# Side-chain changes in a minibinder against a putative CheW protein

Target, a putative CheW protein from Halanaerobiales: MQVSTEEKDVNLEARKQFVIFQLGEEEYGVSITNSKEIIKPTKITNVPNTPDYVLGVINLRGQIVPVVDLRKRFNIKGADTDKQRIITVEVKGNLIGLMVDGVNEVVWFEESKIESAPEVDTDIKQEYIAGIGKIDERLIVLIDLEKLLFEDKEIEASI

Starting minibinder: RNELDFDVILRDGRRLRAREFARELARYLPEFFDDVRDERERLRIARRGARIGAALWGWKLIQ

Computed backbone of the complex, before any changes:
């Protein structure tokens, strides 16, 4: 008789990991479960008939990957620097690049330490906020990528 | 299920058939098309572009 040694996935204290990045003077975060990689900006090819916050597309190992400039998406002032990065994310089966002013770190938040932000003054609409993470004196706005990128889209393109 | 028989409606209202759209996309994104001679593969690339545009910036993909 053989005794099973399979490990079952045990529900541990729920922790969420986020990539923390800079837009202007503020810090924002996106879930690592959506994040694939962080790359230096590469050639971005403009595509006509797109919103101002869509910079164009990049070629990521043969894949067409659109790049969204989060500063422009949120109307945040800032200047381009050598610290800019593209965070590639996958949301609803779409691989998308997010241009940010810089990537600071990757952190864990316990769900109990992620607060709702019902009346927080910020540069972005509350509907795009998944929560607020606090680390020491730093307030980090956690972004709901699905709402940010797809809120107003028709479902006709679904498969 | 002919995934390669599709139309795209651009933000300016023009409606392009799959081949027309692939030619338009190849002009703007030649690096994805220059080494691809097979028409079926070119249409697959174009359809992926159409899905991206429909998802993110208001193109409509009609099949």
């Amino acid at each position: 008789m053989q005794v099973s040694t399979e490990e079952k996935d045990v529900n541990l204290e729920a922790r969420k990991q986020f990539v923390i990045f800079q837009l202007g003077e503020e810090e924002y975060g996106v879930s690592i479960t959506n994040s694939k990689e962080i790359i230096k900006p590469t050639k971005i090819t403009n595509v006509p008939n797109t919103p101002d916050y869509v910079l164009g597309v990049i070629n990521l190992r043969g894949q067409i990957v659109p790049v969204v400039d989060l500063r422009k998406r949120f109307n945040i002032k800032g200047a381009d620097t050598d610290k800019q990065r593209i965070i590639t994310v996958e949301v609803k089966g779409n691989l998308i690049g997010l241009m940010v002013d810089g990537v600071n770190e990757v952190v864990w938040f316990e769900e109990s330490k992620i607060e709702s932000a019902p009346e927080v003054d910020t540069d972005i609409k509350q509907e795009y906020i998944a929560g607020i993470g606090k680390i020491d004196e730093r307030l980090i706005v956690l972004i709901d990528l699905e709402k940010l990128l797809f809120e107003d889209k028709e479902i006709e393109a679904s498969i | 299920r002919n995934e390669l028989d599709f139309d795209v409606i651009l933000r300016d209202g023009r409606r392009l058939r799959a081949r027309e759209f692939a030619r338009e996309l190849a002009r703007y994104l030649p690096e994805f098309f220059d080494d691809v001679r097979d028409e079926r593969e070119r249409l697959r690339i174009a359809r992926r572009g159409a899905r991206i545009g429909a998802a993110l910036w208001g193109w409509k993909l009609i099949q």

All structures, and every verdict on how a change affected binding, were computed rather than measured.

## Candidate 1: glutamine in place of Ile52

Predicted affinity decreased with glutamine in place of Ile52, in the binder's second helix. Isoleucine had rested against the target's Ile64 and Pro66. Glutamine still met Pro66, but exchanged the packing against Ile64 for a hydrogen bond to its backbone. That bond probably did not repay the cost of putting a polar amide on a nonpolar patch. The starting design remained the current lead.

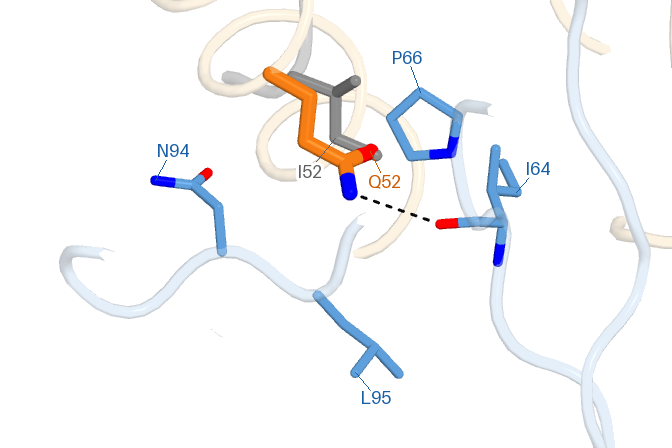
Glutamine (orange) in place of binder Ile52 (gray), with target residues Ile64, Pro66, Asn94 and Leu95 in blue. Here and below, any dashes link polar atoms that lie close in one sampled model; a bond that most other predictions lack is treated as absent in the text.

## Candidate 2: tyrosine in place of Ile62

Tyrosine in place of Ile62, in the binder's third strand, gave a predicted gain. Neither side chain stayed in contact with the target. Elsewhere, binder Asp12 and Trp59 came to lie against target Asn49, and binder Trp57 reached target Val57. The benefit may therefore have been indirect, perhaps through a shift in how the binder sat. Tyr62 was carried forward.

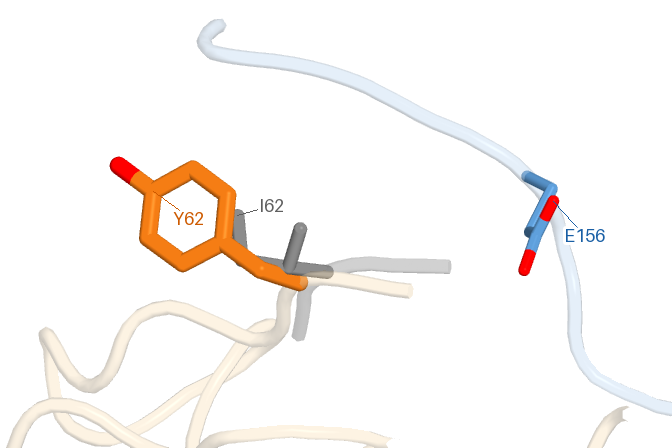
Tyrosine in place of binder Ile62, shown with target Glu156.

## Candidate 3: phenylalanine in place of Trp57

Phenylalanine in place of Trp57, in the binder's second helix, was predicted to improve binding. Tryptophan had spread across the target's Val47, Thr50, Pro51, Val54, Val57 and Pro66, whereas phenylalanine touched only Thr50, Val54 and Pro66. The smaller ring may have fitted this largely nonpolar site more comfortably, so that fit counted for more than reach. Phe57 joined Tyr62 in the current lead.

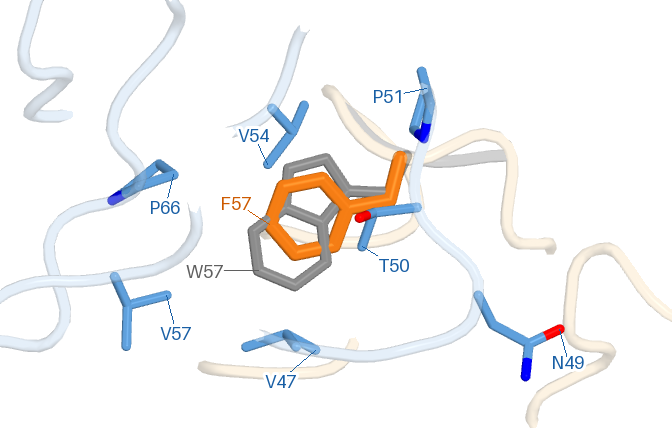
Phenylalanine in place of binder Trp57, among target residues including Thr50, Pro51, Val54 and Pro66.

## Candidate 4: arginine in place of Glu31 and Leu56, leucine in place of Ile52

Arginine in place of both Glu31 and Leu56, with leucine in place of Ile52, produced a large predicted loss. In the current lead, the binder's loop residue Glu31 hydrogen-bonded to target Asn59. On the binder's second helix, Ile52 covered target Ile64 and Pro66, and Leu56 covered target Pro66, Ile96 and Leu149.

The candidate could not be placed reliably on the target and was dropped. A charge in the hydrophobic surroundings of Leu56 was a plausible cause, although the three effects could not be separated.

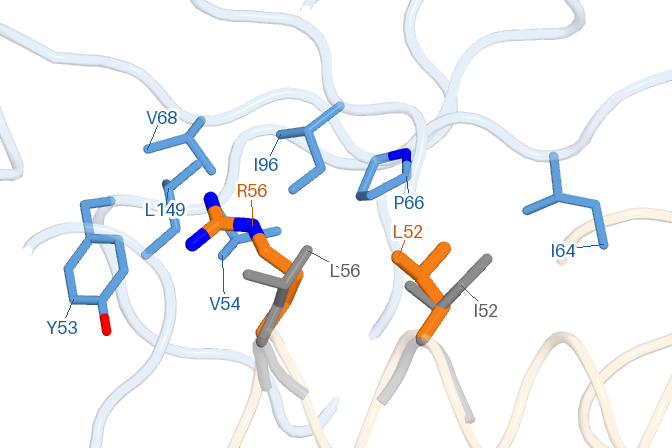
Arginine in place of binder Leu56 and leucine in place of Ile52, overlaid on the earlier design's pose near target Ile64, Pro66, Ile96 and Leu149.

## Candidate 5: proline in place of Asp12

Proline in place of Asp12, in a binder loop, was expected to reduce affinity sharply. Aspartate had lain against target Asn49 and hydrogen-bonded to it through both backbone and side chain. With proline, no dependable model of the complex emerged. Proline lacks a backbone NH and a polar side chain, and its ring restricts the backbone, so it may have both removed the bonding and distorted the loop. Asp12 stayed.

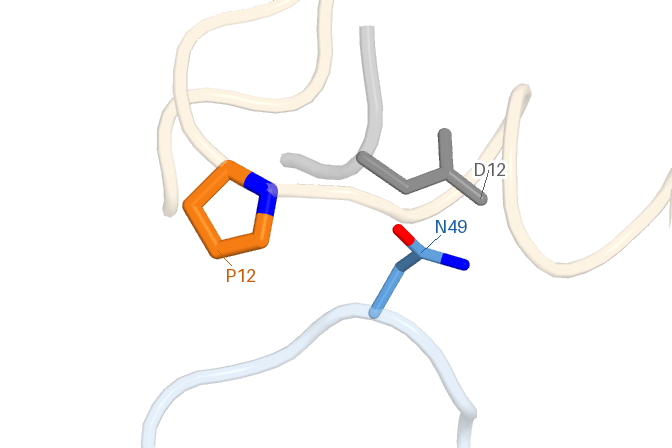
Proline in place of binder Asp12, superimposed on the earlier design's pose beside target Asn49.

## Candidate 6: phenylalanine in place of Ile52

With phenylalanine in place of Ile52, predicted affinity decreased greatly. The ring kept the binder helix's contact with target Pro66, but left Ile64 and met Asn94 instead. Together with the glutamine result, this suggested that the position needed a compact nonpolar group seated against target Ile64, and that hydrophobicity alone was not enough. Ile52 was retained.

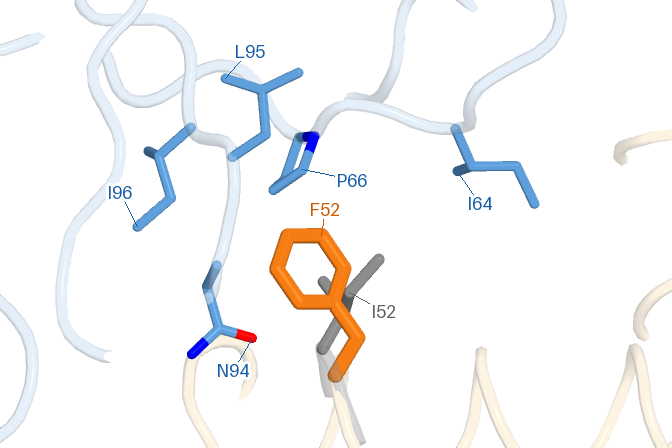
Phenylalanine in place of binder Ile52, with target Ile64, Pro66, Asn94 and Ile96.

## Candidate 7: phenylalanine in place of Leu10

Phenylalanine in place of Leu10, in the binder's first strand, left predicted affinity about the same. Either residue leaned on target Asn49, although binder Asp12 lost its own packing there in the candidate. A larger hydrophobic group apparently had little to add beside this polar residue, and the change was not kept.

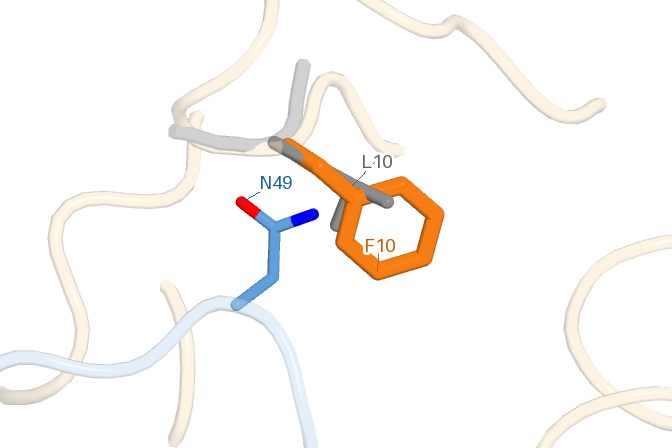
Phenylalanine in place of binder Leu10, next to target Asn49.

## Candidate 8: alanine in place of Arg11, methionine in place of Tyr28 and Leu29

Alanine in place of Arg11, with methionine in place of both Tyr28 and Leu29, was predicted to impair binding severely. The binder's loop residue Arg11 had stretched along target Asn49, Thr50 and Pro51. Tyr28, in its first helix, had met target Pro48, and the adjoining loop residue Leu29 had met target Thr45 and Val57.

The new binding arrangement was too uncertain to interpret. Alanine lacks arginine's reach, and flexible methionine lacks the aromatic face that often suits proline, but no single change could be blamed. None was adopted.

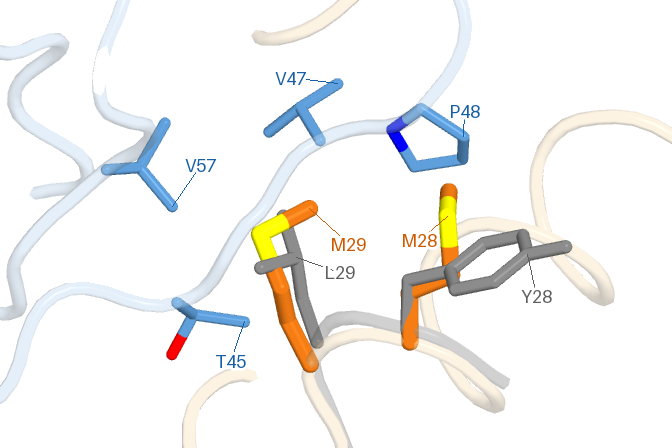
Methionine in place of binder Tyr28 and Leu29, with target Thr45, Val47, Pro48 and Val57.

## Candidate 9: methionine in place of Phe57 and Trp59, tyrosine in place of Gln63

A large predicted loss came with methionine in place of both Phe57 and Trp59 and tyrosine in place of Gln63. Binder Phe57 had sat against target Thr50, Val54 and Pro66. In the following loop, Trp59 had touched target Val47 and hydrogen-bonded to the backbone of target Asn49, while binder Gln63 had no lasting contact.

The candidate found no trustworthy position on the target. Removing two aromatic interface residues seemed the likeliest explanation, and the current lead stood.

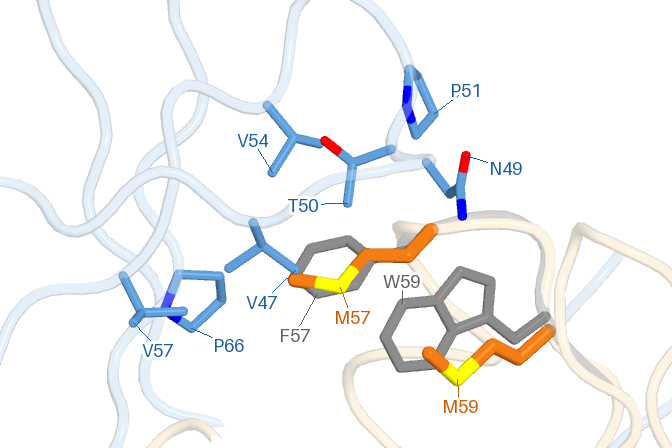
Methionine in place of binder Phe57 and Trp59, near target Val47, Asn49, Thr50, Val54 and Pro66.

## Candidate 10: leucine in place of Phe57

Leucine in place of Phe57 was expected to reduce affinity greatly. It still reached target Thr50 and Val54 from the second helix, but no longer touched Pro66. Although hydrophobic, leucine is shorter than phenylalanine and has no flat ring, and it probably could not span the site. Phe57 remained.

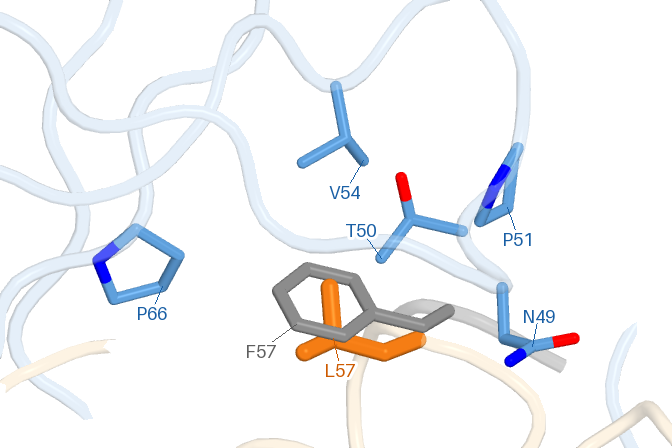
Leucine in place of binder Phe57, with target Thr50, Val54 and Pro66.

## Candidate 11: aspartate in place of Phe32

Predicted affinity decreased steeply with aspartate in place of Phe32. From a binder loop, the ring had lain across target Asn59, Gly62, Gln63 and Ile64, whereas the aspartate version yielded no reliable complex. A short, charged side chain would cover little of that surface and be costly to shield from water, which may explain the loss. The change was discarded.

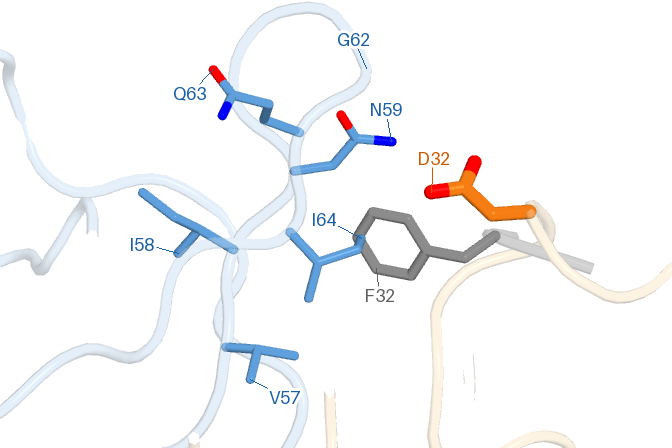
Aspartate in place of binder Phe32, with target Asn59, Gly62, Gln63 and Ile64.

## Candidate 12: glutamate in place of Tyr28, tyrosine in place of Phe32, leucine in place of Lys60

Together, glutamate in place of Tyr28, tyrosine in place of Phe32 and leucine in place of Lys60 were predicted to impair binding greatly. Binder Tyr28 had rested on target Pro48 and binder Phe32 on the target patch around Asn59 and Ile64. Lys60, in the binder's third strand, had no steady partner on the target.

How the candidate would sit was unresolved. Putting a charge beside Pro48 or adding a hydroxyl to the Phe32 ring could each have hurt, as could an indirect effect of the leucine. All three were set aside.

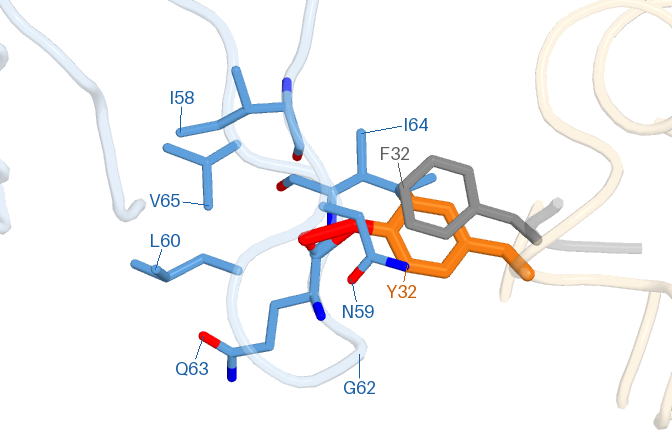
Tyrosine in place of binder Phe32, amid target residues including Asn59, Gly62, Gln63 and Ile64.

## Candidate 13: tyrosine in place of Gln63

On its own, tyrosine in place of Gln63 made no appreciable difference to predicted binding. The binder's terminal glutamine had made no persistent contact, and tyrosine only grazed target Ser158. This pointed to one or both methionines as the source of the loss in candidate 9. The current lead kept Gln63.

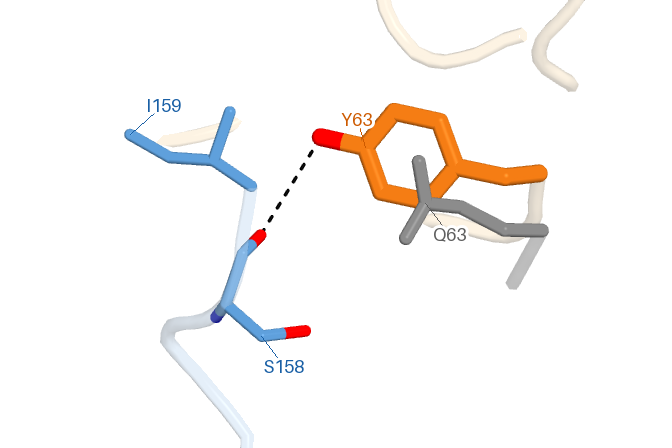
Tyrosine in place of binder Gln63, with target Ser158 and Ile159.

## Candidate 14: alanine in place of Phe57

Alanine in place of Phe57 brought a large predicted loss. It retained target Thr50 but fell short of Val54 and Pro66, presumably leaving a gap. Across the single changes here, phenylalanine appeared best matched to the site, with tryptophan workable but perhaps bulky, and leucine and alanine too small. Alanine was not carried forward.

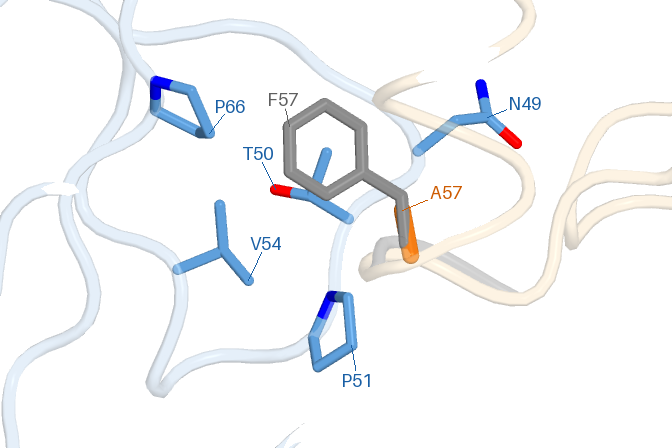
Alanine in place of binder Phe57, with target Thr50, Pro51, Val54 and Pro66.

## Candidate 15: asparagine in place of Arg48

Predicted affinity was essentially unchanged by asparagine in place of Arg48, in the binder's second helix. Neither residue engaged the target consistently, so arginine's length and charge seemed to contribute little in this design. The current lead was unaltered.

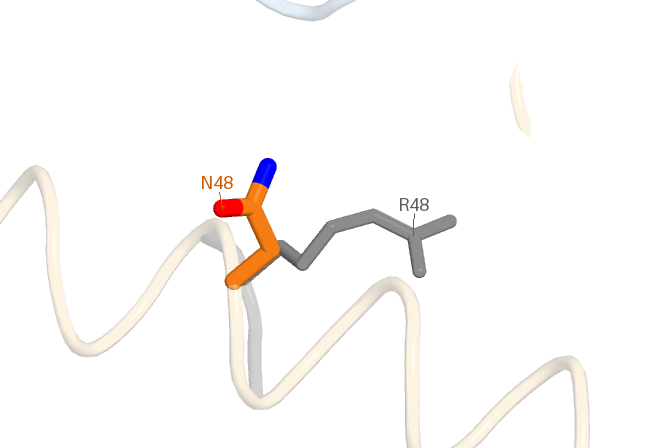
Asparagine in place of binder Arg48, with no target residue near enough to be drawn.

## Candidate 16: tyrosine in place of Leu25, glutamine in place of Glu31, valine in place of Gly49

The combination of tyrosine in place of Leu25, glutamine in place of Glu31 and valine in place of Gly49 was expected to enhance affinity. In the binder's first helix, where Leu25 had made no stable contact, tyrosine reached target Val47 and hydrogen-bonded to the backbone of target Pro48. In the binder's loop, Gln31 touched and hydrogen-bonded to target Thr45, whereas glutamate had engaged target Asn59. In the second helix, Val49 brushed target Ile64, where glycine had had no steady contact.

Meanwhile, binder Leu29 lost contact with target Val57, and binder Phe32 with target Gln63. Tyrosine's pairing of a nonpolar ring with a hydroxyl offered an appealing explanation for the gain, but none of the changes was tested alone. All three entered the current lead.

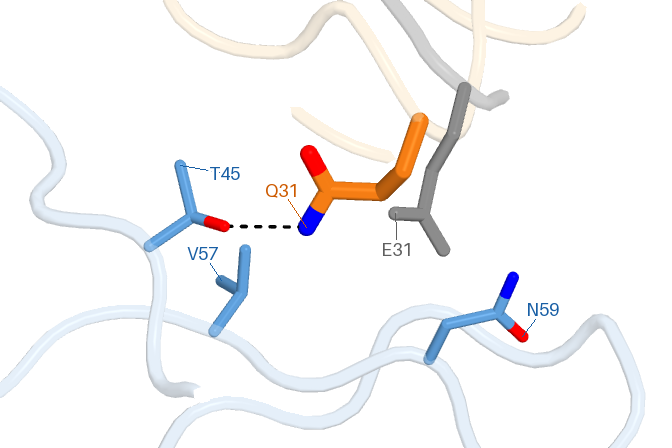
Glutamine in place of binder Glu31, with target Thr45, Val57 and Asn59.

## Candidate 17: asparagine in place of Asp12

Asparagine in place of Asp12 roughly preserved predicted affinity. It kept a side-chain hydrogen bond to target Asn49 but lost aspartate's backbone bond and packing, while binder Tyr25 gained a hydrogen bond to Asn49 that may have compensated. The negative charge thus seemed dispensable, and the earlier loss with proline more likely reflected missing polar contact or altered loop shape. The change was not adopted.

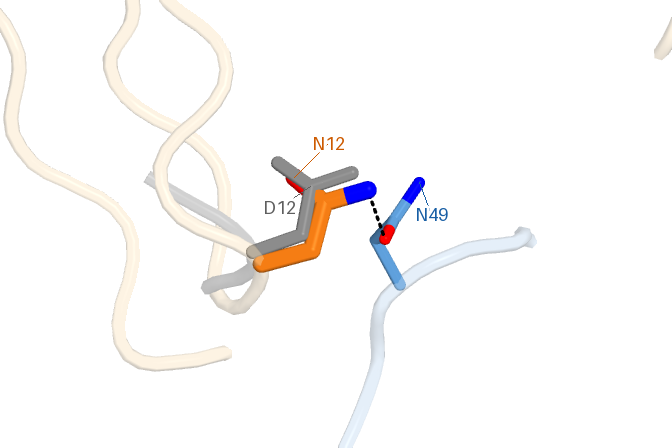
Asparagine in place of binder Asp12, beside target Asn49.

## The resulting design and the target's preferences

Candidate 16 was the best design overall: RNELDFDVILRDGRRLRAREFAREYARYLPQFFDDVRDERERLRIARRVARIGAALFGWKLYQ

It carried Tyr25, Gln31, Val49, Phe57 and Tyr62. Its predicted affinity was far above that of the starting design, and its interface was modelled with confidence.

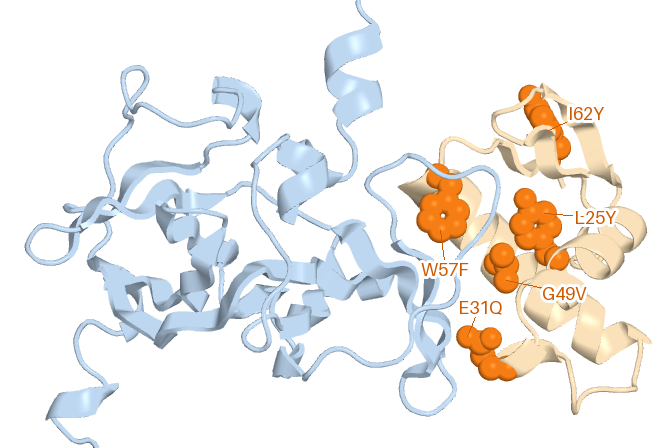
The whole final complex, with the target in pale blue, the binder in pale orange and the side chains that differ from the start as orange spheres.

The predictions favored a closely fitted hydrophobic face on the binder's second helix. Phe57 supplied a medium-sized ring for target Thr50, Val54 and Pro66, Ile52 a compact branched group for target Ile64 and Pro66, and Leu56 an aliphatic side chain for target Pro66, Ile96, Leu149 and Phe150. From a loop, binder Phe32 added a nonpolar ring over target Asn59 and Ile64.

Along the target loop from Thr45 to Pro51, the favored design mixed packing with hydrogen bonds. Binder Leu10, Arg11 and Asp12 gathered around target Asn49, with either aspartate or asparagine acceptable at position 12. The binder's aromatic Tyr25 and Trp59 met target Val47 and bonded to the loop's backbone, Tyr28 lay on target Pro48, and polar Gln31 bonded to target Thr45. Binder positions 11, 25, 28, 31, 49, 56 and 59 were changed only in combination, so their individual needs were less certain. Tyr62 was favored despite having no steady target contact.

The predictions argued against leucine, alanine or a return to tryptophan at binder position 57, glutamine or phenylalanine at 52, aspartate at 32 and proline at 12. Every candidate that replaced several established contact residues at once also showed a large predicted loss.